A helical minibinder against the glycerol uptake operon antiterminator

The starting design was a minibinder of 75 residues that sat with its first two helices against the glycerol uptake operon antiterminator regulatory protein from Bacillota. Nothing was measured at the bench: every structure and every effect on binding here was a model's prediction.

Target sequence: MAQLWRWLATSPVIAVVRSSDAVSEALAAPARCVLLATGDIASVGSDTHLFHTRGKIVFLHTDLIAGLGGDQAAVRFIARRLKPDGILTTHSQLIQAAHKEGLITIQSLFLLDSLAVKNGLTAVLKSRPAAVHVLPGILPRVIREIKATCRLPLIAGGLIRSRRDVEEALAAGAVACATGKTRLWWLGEELPAGTGAVREVVGEEH

Starting binder: GMTNNQALFRMQFKFEDLPDEAEDDYTEDQFAIVRMKGVKIMARYQSEHRKIPMGLADIDEAYDELKEFLEEVKQ

On the binder's first helix, F9 nestled among target H61, L64, T90, F110 and L135, while the acidic E16, D17, D20 and E23 faced target R18, R161 and K181. The second helix ran across target F110, L112, P136, I138 and L139. Each variant was made from the best design so far, which I call the template, and compared with it. All mutations were in the binder.

1. We began with D to N at position 20, where the first helix had formed a salt bridge with target K181. Predicted affinity was about maintained, and the template stayed. The asparagine gave up the bridge and only grazed target R161, which suggested that this charge pair contributed little on its own.

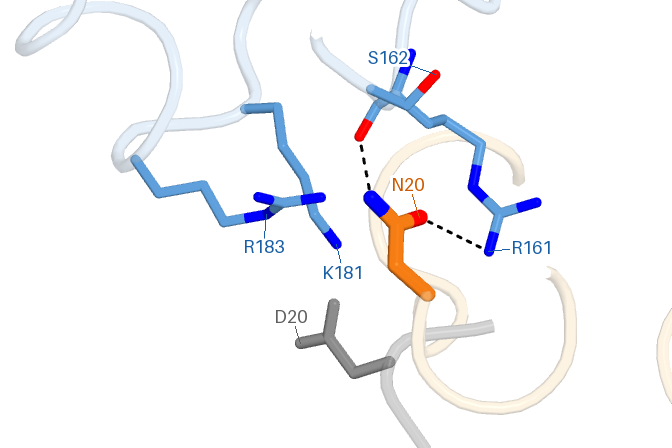
D to N at position 20 near target R161, S162, K181 and R183, with the old binder laid onto the new pose, the old side chain gray, the new one orange and target residues blue. In every panel, a dashed line is a polar contact in that particular model; only those that persist from model to model count as bonds in the text.

2. Next came L to A at position 8, a first-helix leucine that rested against target F110. Modelled binding dropped, and the mutation was set aside. Alanine still reached F110, but binder M42 lost its contact with target L112. A methyl group probably covered the aromatic ring less well than leucine had.

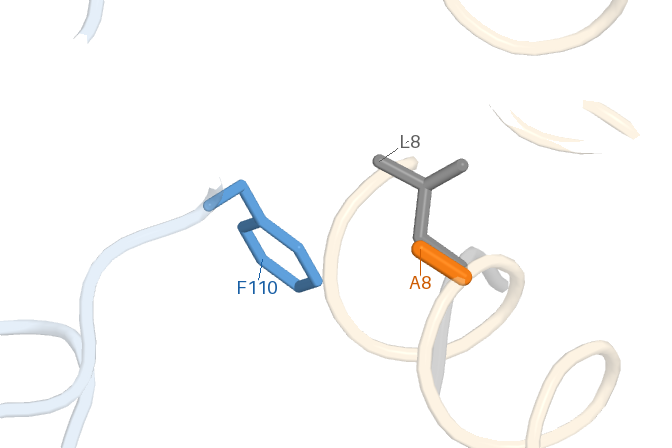
L to A at position 8, beside target F110.

3. This variant combined L to Y at position 8 with M to Y at position 36, replacing residues that touched target F110 and L139, respectively. The pair made predicted binding far weaker and was discarded. The binder could not be placed reliably, leaving no new contacts to read. Bulky rings may have crowded the interface, but neither tyrosine was tested alone.

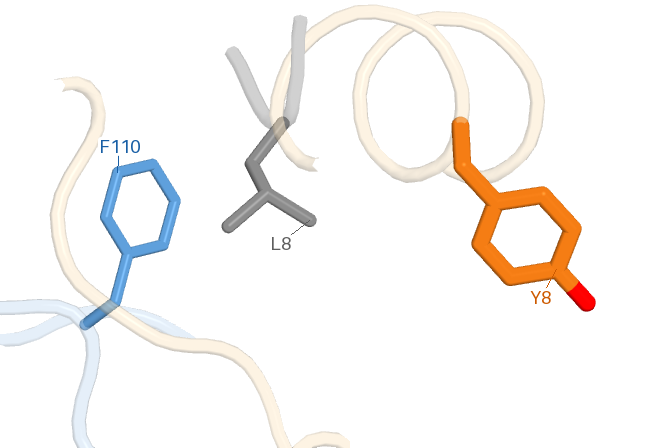
L to Y at position 8 beside target F110, with the variant laid onto the earlier design's pose.

4. F to P at position 9 replaced the ring that lay among target H61, L64, T90, F110 and L135. For this variant, computed affinity declined sharply, so phenylalanine stayed. No dependable bound arrangement emerged. Proline lacks both the aromatic surface and the backbone NH that a helix uses for hydrogen bonding, so it probably emptied the pocket and disturbed the helix at once.

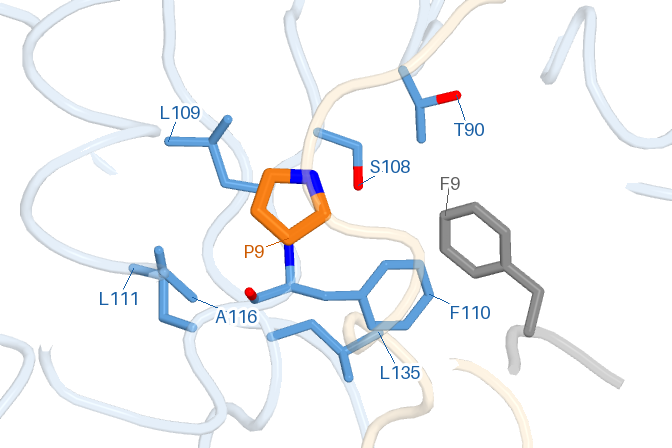
F to P at position 9, laid onto the earlier design's pose, with target T90, S108, L109, F110, L111, A116 and L135.

5. On the second helix, Q to M at position 46 changed a residue lying against target L112. The binder with methionine was predicted to outbind the template, and it became the new template. Methionine kept the L112 contact, while target K181 switched its salt bridge from binder D20 to D17. A nonpolar side chain plausibly suited the leucine better, at least in this version of the binder.

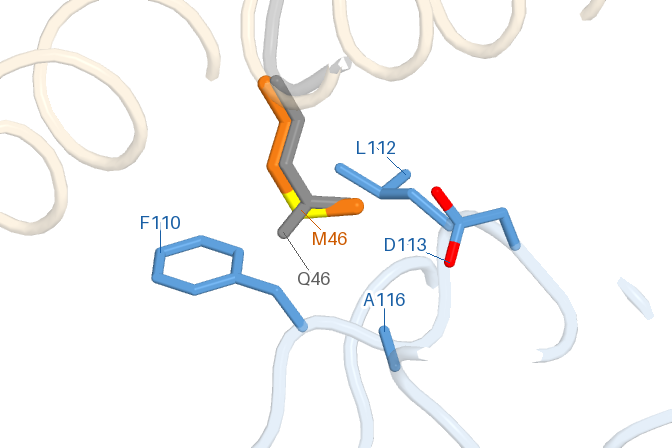
Q to M at position 46, with target F110, L112, D113 and A116.

6. R to K at position 35 altered a second-helix residue that leaned on target I138 and R161 and paired with D165. Carrying lysine, the binder was expected to attach about as firmly, and the template stood. Lysine kept the I138 contact and the D165 bridge, though not the R161 contact. Either long, positive side chain seemed adequate here.

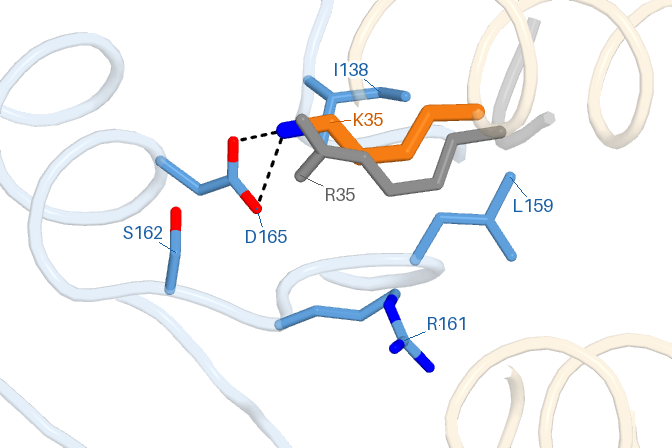
R to K at position 35, with target I138, L159, R161, S162 and D165.

7. Then came R to Y at position 10, where arginine only brushed target L64. Predicted affinity was essentially maintained, and the mutation was not kept. Tyrosine settled against L64, while the contacts of binder Q12 and E16 with target L159 rearranged. The added contact may have been too peripheral to matter, or offset by those shifts.

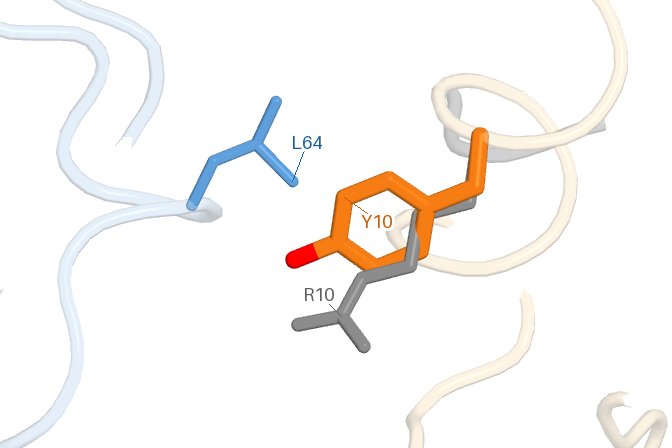
R to Y at position 10, beside target L64.

8. L to Q at position 56 took us to the third helix, where leucine had no lasting contact with the target. Modelled binding stayed about level, leaving the template unchanged. Glutamine found no regular partner either, so the position was probably too remote to influence the interface.

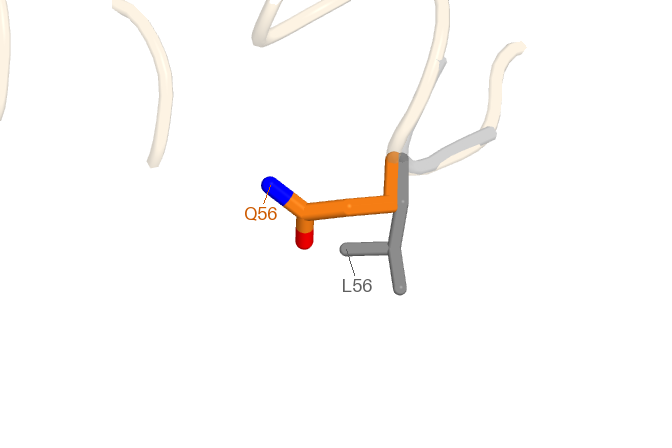
L to Q at position 56, with no target residue close enough to draw.

9. Q to I at position 12 replaced a first-helix glutamine lying along target L135, G158 and L159. It made predicted binding scarcely different, and glutamine stayed. Isoleucine touched L135 and G158 but not L159, and several polar contacts shifted farther along the helix. Greater hydrophobicity apparently bought nothing here, perhaps because the branched side chain had less reach.

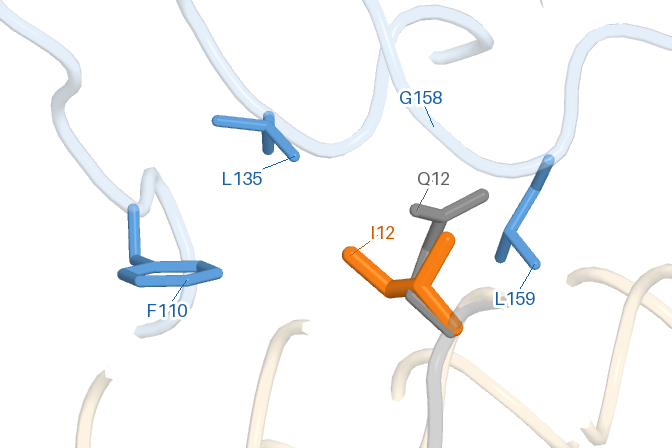
Q to I at position 12, with target F110, L135, G158 and L159.

10. L to A at position 8 returned, now on the template containing M46, again trimming the leucine beside target F110. For this variant, computed affinity declined steeply, and leucine was retained. Alanine still touched F110, while polar contacts rearranged around target R161, K181 and R183. The two alanine results suggested that side-chain size mattered here, although the contacts did not explain why this loss was larger.

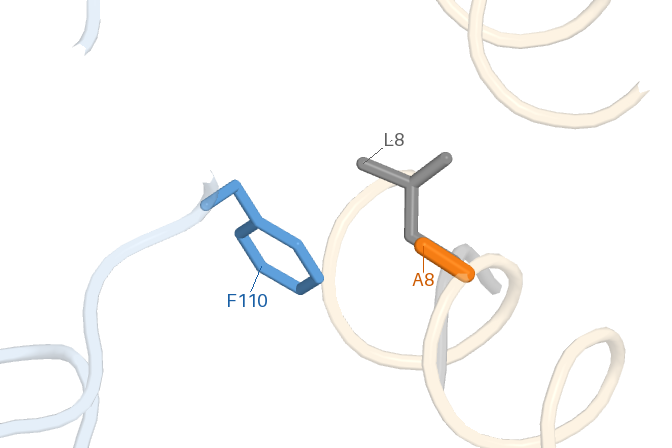
L to A at position 8 in the M46 template, beside target F110.

11. E to L at position 28 replaced a second-helix glutamate that formed a salt bridge with target R164. The binder with leucine was predicted to underperform the template and was dropped. Leucine made only glancing contact with R164. Losing the complementary charge was the likely cause, though contacts also shifted on the first helix.

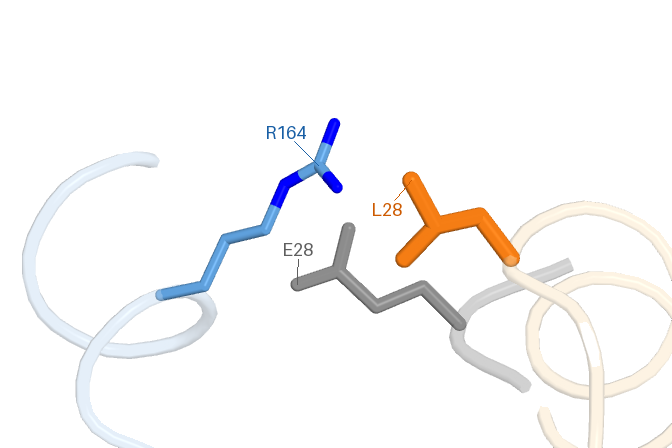
E to L at position 28 beside target R164, with the old binder laid onto the new pose.

12. V to E at position 39 changed a second-helix valine seated against target P136 and I138. Carrying glutamate, the binder was expected to attach far less firmly, so valine stayed. Glutamate touched P136 and L139, and binder M36 lost its own contact with L139. Pressing a charge against this nonpolar patch probably stripped it of water without supplying a partner.

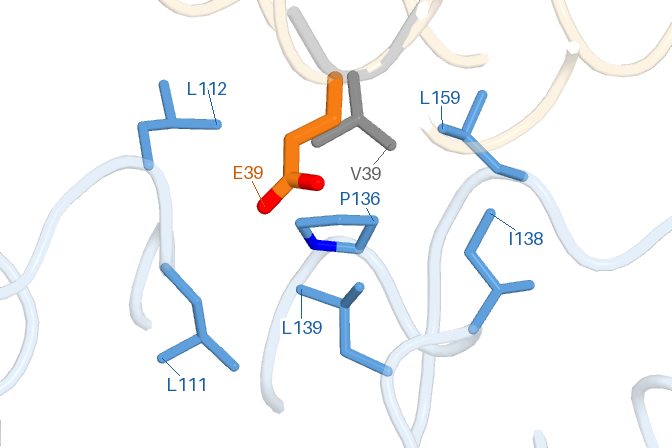
V to E at position 39, with target L111, L112, P136, I138, L139 and L159.

13. Next was P to V at position 19, late in the first helix, where the proline's backbone accepted a hydrogen bond from target R161. Predicted affinity improved, and this variant became the template. Valine lay against R161, and binder D20 and E23 regained salt bridges to target K181 and R161, although some nonpolar contacts earlier in the helix were lost. Removing proline may have let this acidic stretch settle better against the target.

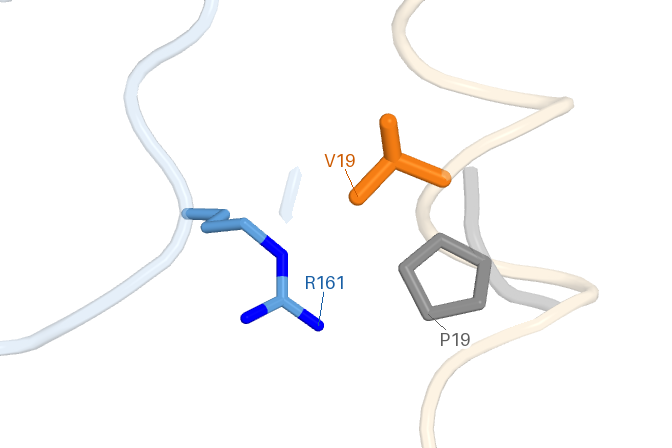
P to V at position 19, beside target R161.

14. R to Q at position 35 replaced an arginine that now touched target I138 and R161, bridged to D165 and hydrogen-bonded to the L159 backbone. Modelled binding stayed roughly level, and the template held. Glutamine preserved the I138 contact and the backbone bond without the salt bridge, suggesting that a positive charge was dispensable here.

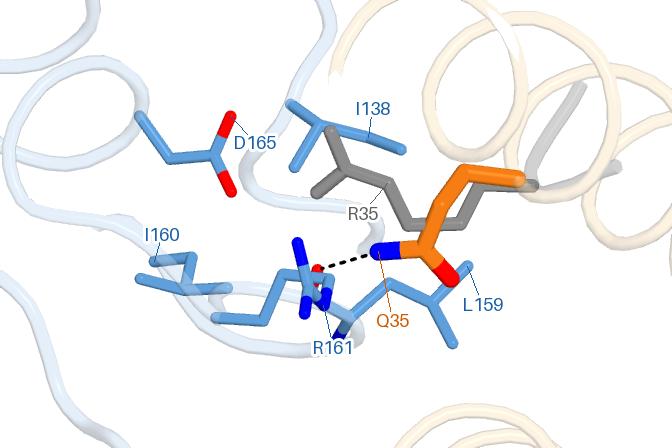
R to Q at position 35, with target I138, L159, I160, R161 and D165.

15. M to Q at position 46 undid an earlier mutation, removing a methionine that touched target L112 and A116. The reversal made predicted binding little different, and methionine stayed. Glutamine still met L112 and added a hydrogen bond to the backbone of target F110, which may have compensated. Methionine's earlier advantage thus seemed to depend on the rest of the binder.

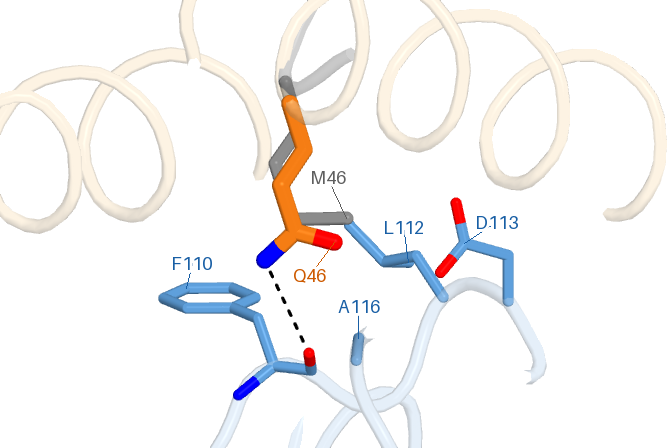
M to Q at position 46, with target F110, L112, D113 and A116.

16. This variant paired F to Q at position 13 with F to Q at position 31. F13 had touched target R18 and L64, with a backbone hydrogen bond to R18, and F31 had rested on target R161. Computed affinity held about steady, and neither mutation was adopted. Q13 still lay against R18, Q31 had no stable partner, and binder E16 gained a salt bridge to R161. That bridge may have offset the loss of the rings.

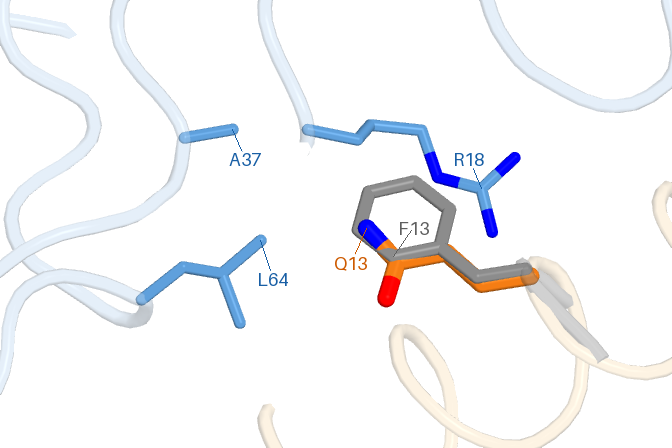
F to Q at position 13, with target R18, A37 and L64.

17. F to L at position 31 came together with R to K at position 35. Both old residues had touched target R161, and the arginine also engaged I138, L159 and D165. The binder with this pair was predicted to outbind the template and replaced it. L31 made no persistent target contact, while K35 lay along I138 and L159 and kept the D165 bridge. Target R161 lost its bridges to binder E23 and E28 and paired with E16. Smaller side chains may have given R161 room to move, but neither mutation could take the credit alone: lysine had been neutral in an earlier template, and the E16 bridge had also appeared in variant 16 without a gain.

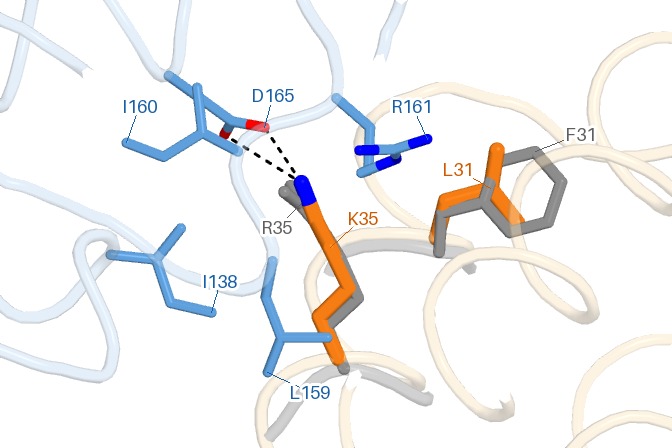
R to K at position 35 and F to L at position 31, with target I138, L159, I160, R161 and D165.

18. D to E at position 17 lengthened a first-helix side chain that formed a salt bridge with target R18. Predicted affinity was about maintained, and aspartate stayed. Glutamate made no consistent contact with the target. The bridge seemed expendable, perhaps because binder E16 also paired with R18.

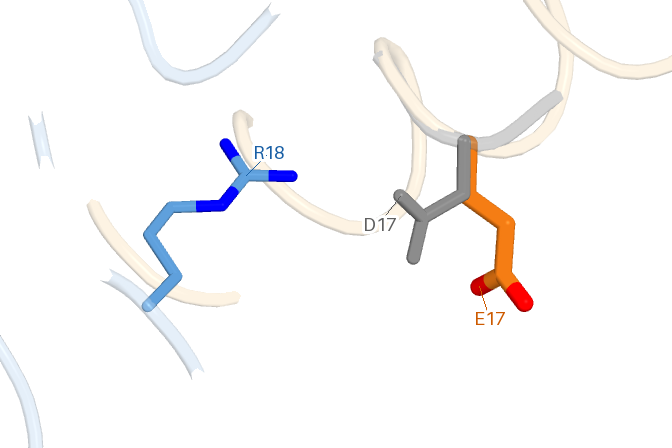
D to E at position 17, beside target R18.

The best design overall was variant 17, which carried P to V at position 19, F to L at position 31, R to K at position 35 and Q to M at position 46. It was predicted to bind far better than the starting design, and its interface was modelled with confidence.

Final binder: GMTNNQALFRMQFKFEDLVDEAEDDYTEDQLAIVKMKGVKIMARYMSEHRKIPMGLADIDEAYDELKEFLEEVKQ

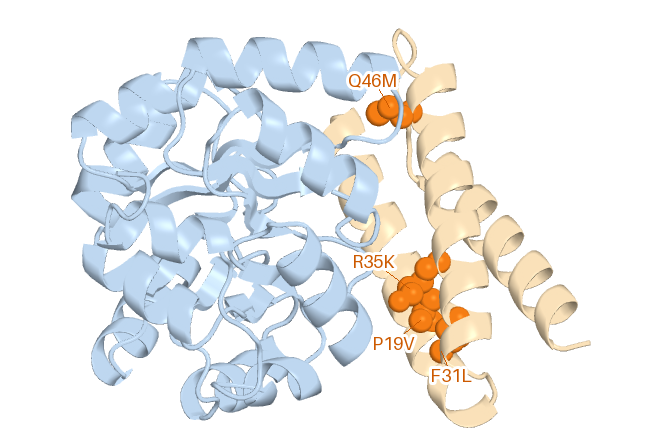
The final complex, with the target pale blue, the binder pale orange and the side chains that differ from the start shown as orange spheres.

So what did this target want from a binder? The predictions favored nonpolar side chains over its nonpolar surface: leucine at position 8 against target F110, phenylalanine at 9 in the neighboring pocket, and valine at 39 against target P136 and I138. Methionine at 46, beside target L112, helped in one template and was matched by glutamine in another.

Along the target's basic edge, the predictions favored glutamate at position 28 near target R164, valine over proline at 19, and leucine at 31 together with lysine at 35. Binder E16 linked target R18 and R161, though it was never mutated. Position 35 accepted arginine, lysine or glutamine, each reaching target I138, and the salt bridges at 17 and 20 could each be spared when tested.

The predictions argued against shrinking position 8 to alanine, putting proline at 9, introducing tyrosines at 8 and 36 together, replacing the acid at 28 with leucine, or placing an acid at 39.